A tryptophan on one of the helices of this HNH endonuclease, from Streptomycetaceae, is the landmark of the site we are looking at. Near its broad aromatic ring lie a short strand and a loop bearing lysines. The binder is a nanobody, numbered sequentially along its chain rather than by an antibody scheme.

Target sequence: MKRPGNVLTAVLAAHGGRCACHGACGKTHTGDDERCNATHSAKNKPLLAAPQTPHASEVQNAAAPLAELRPWCWACWRDALAAERARVSEQRSQELADMQIDLFDIGTDTAA

Starting nanobody: EVQLVESGGGLVQAGGSLRLSCVASGITIRDDMLAWYRQPPGNERDWVATIALGLIEYADSVKGRFTVSRDNAKNTLYLQMNSLEPEDTATYYCWDFDSDIWGQGTLVTVSS

Backbone model:
């Protein structure tokens, strides 16, 4: 089993110990550069090593390459992931609606 | 209501192994963000390991020795502790981020 601690340590060394969220969580951040102010605490509440752009798929997020990973606080990651999943779900609903229109059009054409 | 109940603690010799369990009710562990913490006697509570929406992280002091896992059918989070050292002596807690609920803890004593 790969050890996430090595991954998180590398991400913190590369990107610093501050949450990388600029608002993907849906919140307006008042910190420097309009960025979340949450910081890493190895003792109390560590940041998460997670993709800069959330994937809806848990497997894709867990398998993301190191270069894609950024530090995230728990609240921002949870909310950013939820937002991406909502976006994907809405897109799928629109695609299904379009398929129902296509099936209706096919049936009408064959009835002629 | 959310409840977390830890078990599996006990007295073990240095170099030994234990597996801790955290049985959850009122939440579904697959969909939540959870962590293991520990409180050594007379000291502050320290982060040990995270399992959060498929992301897994470990504190540097336990990497390579501890493994977190879950059994979704039993709604149970596990902490497998190998190569135990006296410094691992602590009361171990599981914690749920969204509810901010802690378990009551299970004591692990590692003798030299």
């Amino acid at each position: 089993m790969k050890r996430p601690g090595n991954v998180l340590t590398a991400v913190l060394a590369a990107h610093g110990g501050r949450c990388a969220c600029h608002g993907a969580c849906g919140k307006t951040h008042t910190g420097d550069d309009e960025r979340c102010n949450a910081t890493h605490s190895a003792k109390n509440k560590p940041l998460l090593a997670a993709p800069q752009t959330p994937h809806a798929s848990e497997v894709q997020n867990a398998a993301a390459p190191l270069a894609e990973l950024r530090p995230w606080c728990w609240a921002c990651w949870r909310d950013a992931l939820a937002a991406e999943r909502a976006r994907v779900s809405e897109q799928r609903s629109q695609e299904l609606a379009d398929m129902q229109i296509d099936l209706f059009d096919i049936g009408t054409d064959t009835a002629a | 209501e959310v409840q977390l109940v830890e078990s599996g603690g006990g007295l073990v010799q240095a170099g030994g192994s234990l597996r801790l369990s955290c049985v959850a009710s009122g939440i579904t562990i697959r969909d939540d963000m959870l962590a293991w913490y520990r409180q050594p006697p007379g000291n502050e509570r320290d982060w040990v390991a995270t399992i959060a929406l498929g992301l897994i992280e470990y504190a540097d002091s336990v990497k390579g020795r501890f493994t977190v896992s879950r059994d979704n059918a039993k709604n149970t989070l596990y902490l497998q502790m190998n190569s135990l050292e006296p410094e691992d002596t602590a009361t171990y807690y599981c914690w749920d981020f969204d509810s901010d609920i802690w378990g009551q803890g299970t004591l692990v004593t590692v003798s030299s």

Every structure and effect here comes from comparing computed models, and none has been measured.

That tryptophan is the target's Trp74, and at the start the binder's Met33, Thr50, Trp95 and Phe97 all rest against it. The CDR2 loop reaches the target's Leu8 and Leu48, while framework residues meet the loop around Lys43. Each mutant is made from the working design, the best so far, and replaces it only by doing better. All edits are to the binder.

## Mutant 1: positions 95 and 97

If Trp95→Ile and Phe97→Tyr are introduced in CDR3, the predicted verdict for binding is improvement.

Trp95 lay against the target's Lys45 and Trp74, whereas the smaller isoleucine makes no lasting contact. Phe97 touched Trp74 and Ala75. Tyrosine instead lies along Asn44, Lys45 and Pro46 of the target's loop and hydrogen bonds to the Asn44 backbone. A ring with a polar tip plausibly suits a loop with exposed backbone, though the credit can't be divided between the edits. Both go into the working design, where the binder's Met33 now also reaches Pro46.

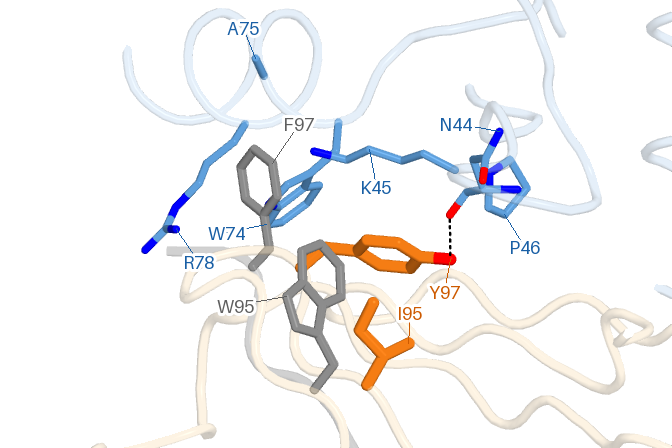
Phe97→Tyr and Trp95→Ile near the target's Asn44, Lys45, Pro46 and Trp74, with old side chains gray, new ones orange and target residues blue. Dashes in these pictures mark polar contacts in a single prediction; a bond that most other predictions lack is treated as absent in the text.

## Mutant 2: positions 33 and 97

For Met33→Phe with Tyr97→Arg, predicted binding to the target is much lower.

Met33, in CDR1, spans the target's Pro46, Leu48 and Trp74. The stiffer phenylalanine keeps Trp74 but exchanges the others for Arg78. Arg97 leaves the loop and touches only Trp74. Both positions thus let go of Pro46, which may contribute to the drop. The working design stays.

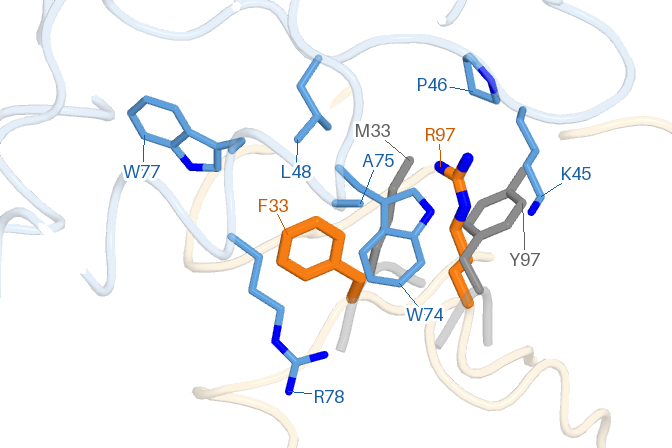
Met33→Phe and Tyr97→Arg with the target's Pro46, Leu48, Trp74 and Arg78.

## Mutant 3: positions 32, 33 and 53

Between the working design and a variant with Asp32→Asn, Met33→Leu and Leu53→Ala, the better predicted binder is the working design, by far.

Asp32 only grazed the target's Trp74, and asparagine has no steady partner. Leu33 meets Trp74 and Arg78 but misses Pro46 and Leu48. In CDR2, Leu53 rested on Trp74, while alanine merely brushes Glu58, Trp77 and Leu81. Thinner hydrophobic packing is a plausible cause, though no single edit can be blamed.

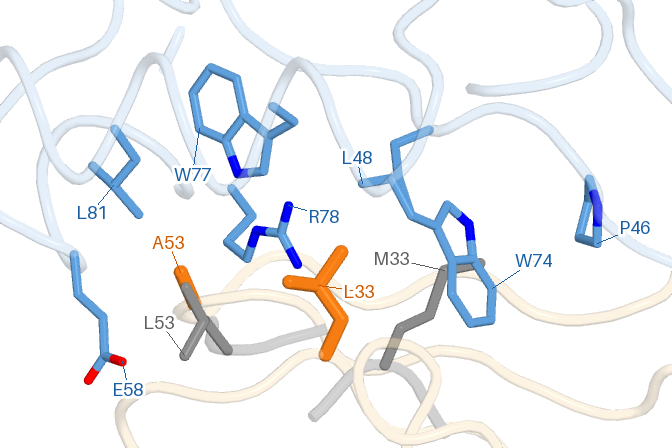
Met33→Leu and Leu53→Ala among the target's Pro46, Leu48, Trp74, Arg78 and Leu81.

## Mutant 4: positions 31, 33 and 55

If Asp31→Glu, Met33→Gly and Leu55→Arg are introduced, the predicted verdict is essentially no change.

The binder shifts its pose. Asp31 was at the edge of the target's Trp74, and Glu31 now sits against Glu58, a like charge. Glycine gives up nearly all of methionine's packing. Leu55 touched the target's Leu48, Asn61 and Trp77, while arginine reaches Val7 and Ala49 and hydrogen bonds to the Ala49 backbone. Gains and losses may cancel in this new arrangement, and the edits are not kept.

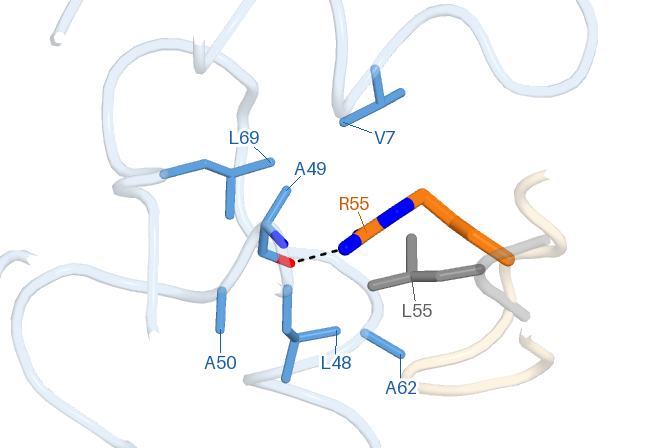
Leu55→Arg by the target's Val7, Leu48 and Ala49, with the old binder laid onto the new pose.

## Mutant 5: position 53

For Leu53→Phe, predicted binding is much lower.

The larger ring leaves the target's Trp74 for Arg78 and Leu81, further along the helix. Elsewhere, the binder's Met33 loses Pro46 and its Tyr37 loses Ala42 and Lys43. Salt bridges form with the target's Lys43 and Glu58, but don't rescue the mutant. Hydrophobicity alone is evidently not enough here, and shape probably matters too. Leucine stays.

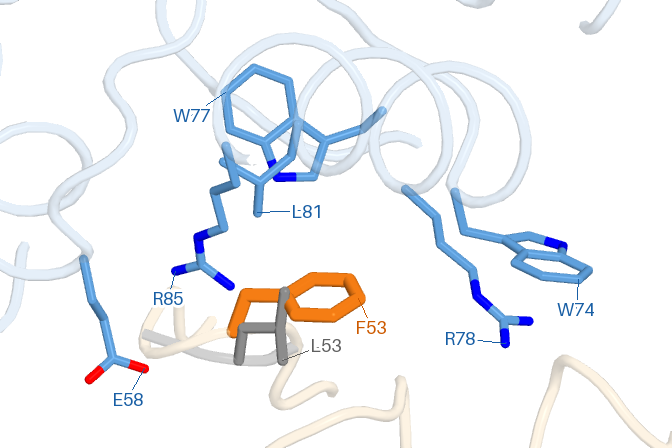
Leu53→Phe beside the target's Trp74, Arg78 and Leu81.

## Mutant 6: positions 33 and 97

Of the working design and the Met33→Asp, Tyr97→Phe variant, the working design is predicted to bind far better.

The variant has no reliable placement on the target, so its contacts can't be read. Aspartate would bring a charge to the nonpolar patch of Pro46, Leu48 and Trp74, and phenylalanine lacks the hydroxyl that probably bonds to the Asn44 backbone. Either could hurt.

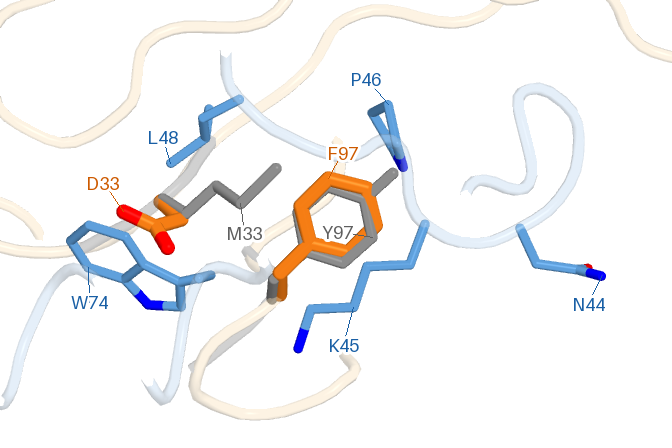
Tyr97→Phe and Met33→Asp laid onto the earlier design's pose, with the target's Asn44, Pro46, Leu48 and Trp74.

## Mutant 7: positions 55 and 97

With Leu55→Gly and Tyr97→Leu, the expected verdict is severe impairment.

This mutant also yields no trustworthy complex. Glycine removes the side chain that touched the target's Leu48, Asn61 and Trp77, and leucine can't reproduce tyrosine's hydrogen bond to the loop. Weakening two separate patches at once may be too much, and both edits are dropped.

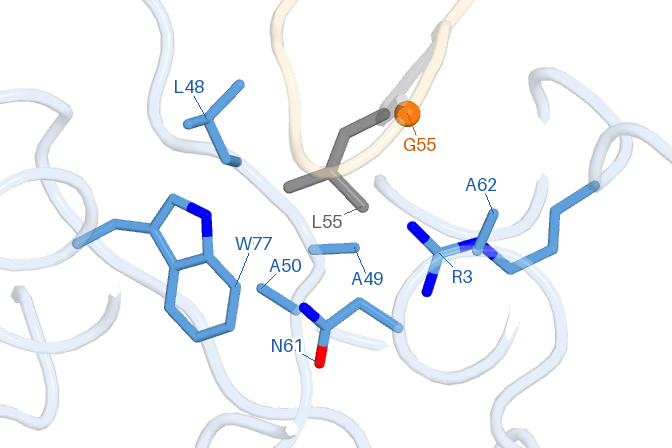
Leu55→Gly laid onto the earlier design's pose, near the target's Leu48, Asn61 and Trp77.

## Mutant 8: position 53

For Leu53→His, modelled binding is lower.

Histidine keeps leucine's contact with the target's Trp74, adds Glu58 and Leu81, and hydrogen bonds to Glu58. That looks like a richer interface, so the contacts don't explain the loss. Partly burying a polar ring may cost more than the bond returns. Leucine remains.

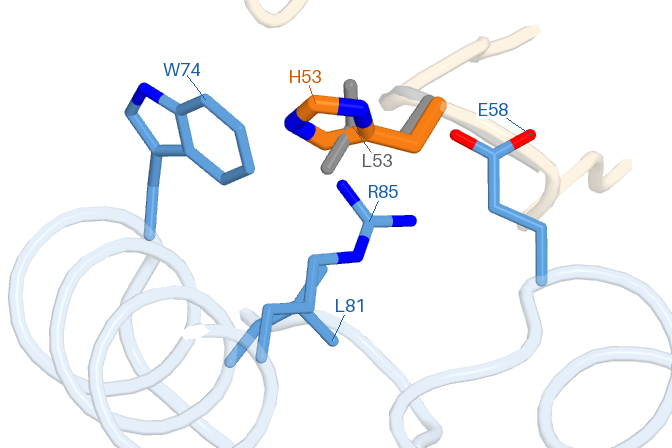
Leu53→His with the target's Glu58, Trp74 and Leu81.

## Mutant 9: positions 32, 53 and 56

Compare the working design with one carrying Asp32→Asn, Leu53→Val and Ile56→Glu, and the working design is much the better predicted binder.

Position 32 skims the target's Trp74 as before. The shorter valine trades Trp74 for Glu58 and Leu81, and the binder's Leu55 loses Leu48. Glu56 forms a salt bridge with the target's Lys2, where isoleucine had no regular contact. A charge pair near a chain end seems poor compensation for the lost packing.

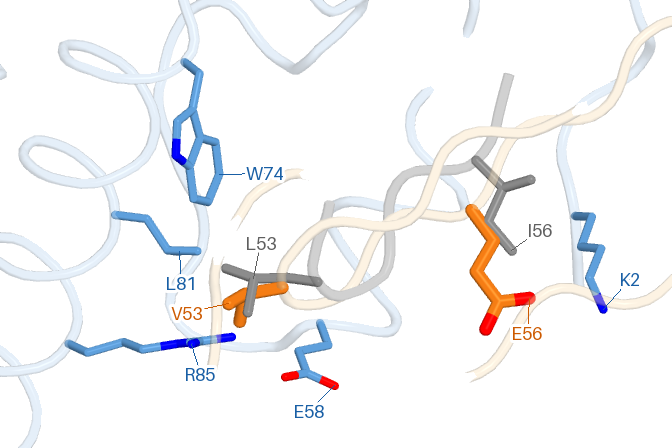
Leu53→Val and Ile56→Glu with the target's Lys2, Glu58, Trp74 and Leu81.

## Mutant 10: position 97

If Tyr97→Arg is introduced alone, the predicted verdict is impairment.

Tyrosine's packing along the target's loop and its bond to Asn44 disappear, and arginine's positive charge ends up near Lys45. Repulsion and lost packing together offer a likely explanation. The drop is smaller than in mutant 2, suggesting that Met33→Phe added to the damage there. Tyrosine stays.

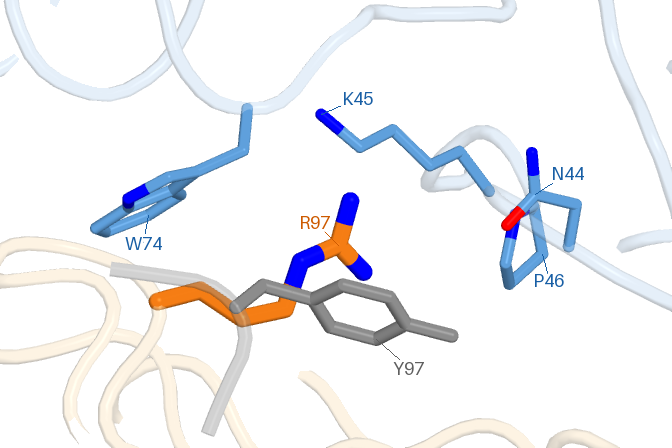
Tyr97→Arg next to the target's Asn44, Lys45, Pro46 and Trp74.

## Mutant 11: positions 32 and 56

For Asp32→Glu with Ile56→Val, predicted binding is much lower.

Both edits are conservative. Position 32 loses its faint touch on the target's Trp74, and position 56 has no steady contact before or after. The binder's Met33 and Tyr37 lose contacts with the target's loop while others form elsewhere, but nothing clearly accounts for so large a fall. Neither edit is kept.

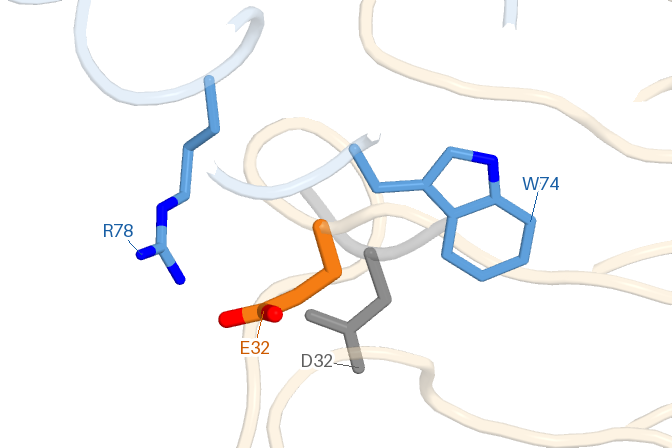
Asp32→Glu near the target's Trp74 and Arg78.

## Mutant 12: positions 32, 55 and 97

Of the working design and the Asp32→Tyr, Leu55→Tyr, Tyr97→Arg variant, the predictions strongly prefer the working design.

No dependable pose emerges. Arg97 is already unfavorable alone, and the new rings might crowd the target's Trp74 and Leu48, where smaller side chains sat. Without a firm structure, that is a guess.

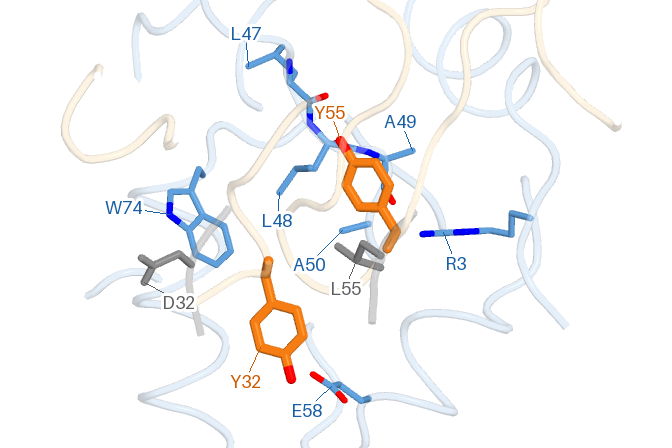
Leu55→Tyr and Asp32→Tyr laid onto the earlier design's pose, with the target's Leu48, Ala49, Glu58 and Trp74.

## Mutant 13: position 57

If Glu57→His is introduced in CDR2, the predicted verdict is improvement.

Glutamate touched only the target's Leu8. Histidine keeps that contact, adds Leu48 and Ala49 on the strand, and hydrogen bonds to the Ala49 backbone. The binder's Trp47 also gains Leu8 and Ala42, although Met33 and Tyr37 give up some loop contacts.

Glu57 bonded to Ala49 in mutants 2 and 11, so the bond alone is probably not the story. A mostly neutral ring that can both pack and bond seems to suit this nonpolar corner. His57 joins the working design.

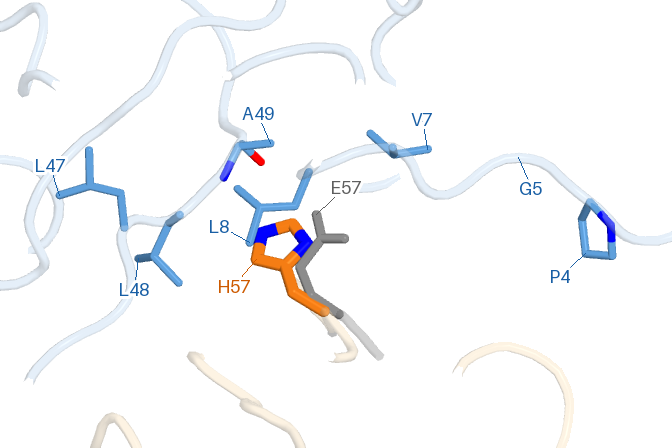
Glu57→His against the target's Leu8, Leu48 and Ala49.

## Mutant 14: positions 57 and 95

For His57→Thr with Ile95→Trp, expected binding is much lower.

Threonine hardly reaches the target's Leu8 and loses the strand. The binder's Trp47 comes off Leu8 too, and its Leu55 off Leu48. Trp95 meets Lys45 and Pro46, where isoleucine had no steady contact. The lost packing around position 57 looks the likelier cause, though the edits arrive together. Neither is carried forward.

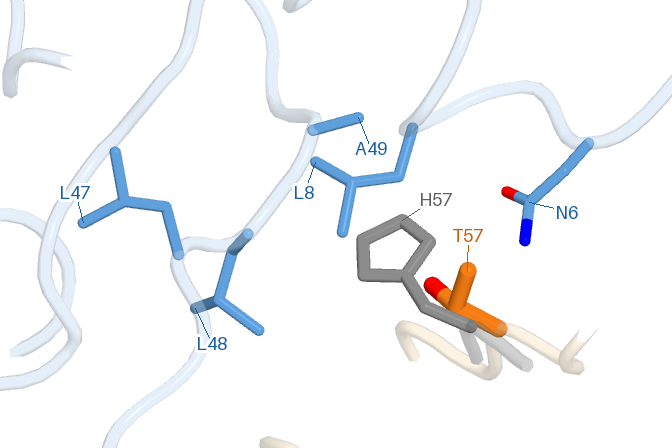
His57→Thr with the target's Leu8, Leu48 and Ala49.

## Mutant 15: positions 32, 95 and 99

Of the working design and the Asp32→Asn, Ile95→Trp, Ser99→Asn variant, the better predicted binder is the variant.

Position 32 still only brushes the target's Trp74, and CDR3 position 99 has no stable contact either way. Trp95 gains Lys45, whose long hydrocarbon stem can lie against an aromatic ring. The binder's Met33 regains Pro46, and its Tyr97 trades Pro46 for Trp74.

Tryptophan makes the most visible difference but can't be given sole credit. Its presence here does strengthen the suspicion that Thr57 hurt mutant 14. All three edits enter the working design.

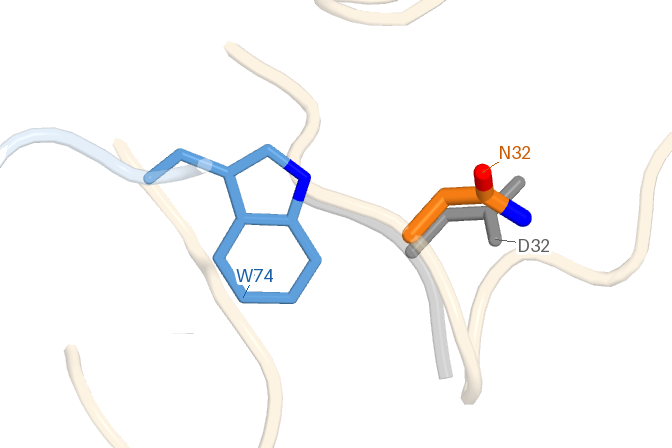
Asp32→Asn beside the target's Trp74.

## Mutant 16: positions 33 and 57

With Met33→Asp and His57→Glu, the predicted verdict is severe impairment.

The variant finds no convincing pose. Both edits put negative charge where a side chain packed against the target's Leu48 and its nonpolar neighbors. This agrees with mutants 6 and 13 without separating the two effects, and the working design stands.

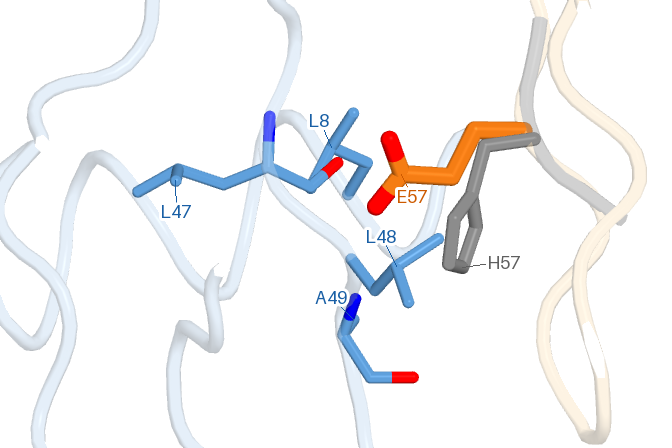
His57→Glu laid onto the earlier design's pose, by the target's Leu8, Leu48 and Ala49.

## What this target wants

The best design is mutant 15, with a confidently modelled interface and far better predicted binding than the start. It carries Asp32→Asn, Glu57→His, Phe97→Tyr and Ser99→Asn, with tryptophan back at 95.

Final nanobody: EVQLVESGGGLVQAGGSLRLSCVASGITIRDNMLAWYRQPPGNERDWVATIALGLIHYADSVKGRFTVSRDNAKNTLYLQMNSLEPEDTATYYCWDYDNDIWGQGTLVTVSS

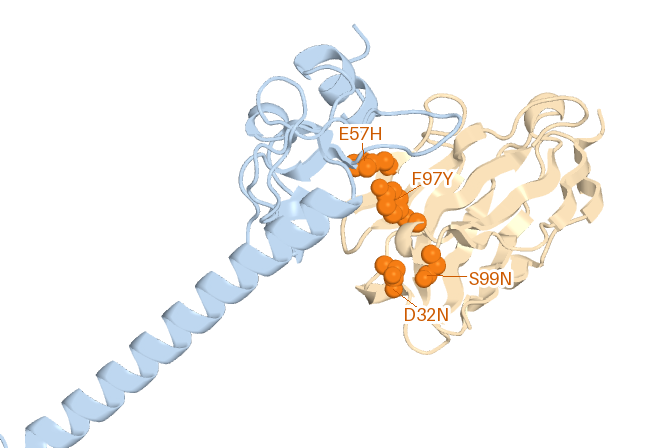
The final complex, with the target pale blue, the binder pale orange and side chains that differ from the start as orange spheres.

The predictions favor nonpolar cover over the target's Trp74 and Leu48, supplied by the binder's Met33, Ala52, Leu53 and Leu55. Leucine beats both phenylalanine and histidine at 53. Flexible methionine appears to suit 33, although that position is never edited alone and glycine is tolerated in a shifted pose.

At 57 they favor histidine, which packs between the target's Leu8 and its strand while bonding to Ala49. By the target's Lys45 they favor aromatic rings, Tyr97 and more tentatively Trp95. In the final model Tyr97 packs on Lys45 and Trp74 without its earlier hydrogen bond, so its ring may matter as much as its hydroxyl.

Salt bridges complete the interface, joining the binder's Asp46, Arg70 and Asp98 to the target's Lys43, Glu58 and Arg78 respectively, though no edit tests them. The predictions argue against arginine at 97, acidic side chains at 57 and probably 33, and trading close packing for an extra polar contact at the rim.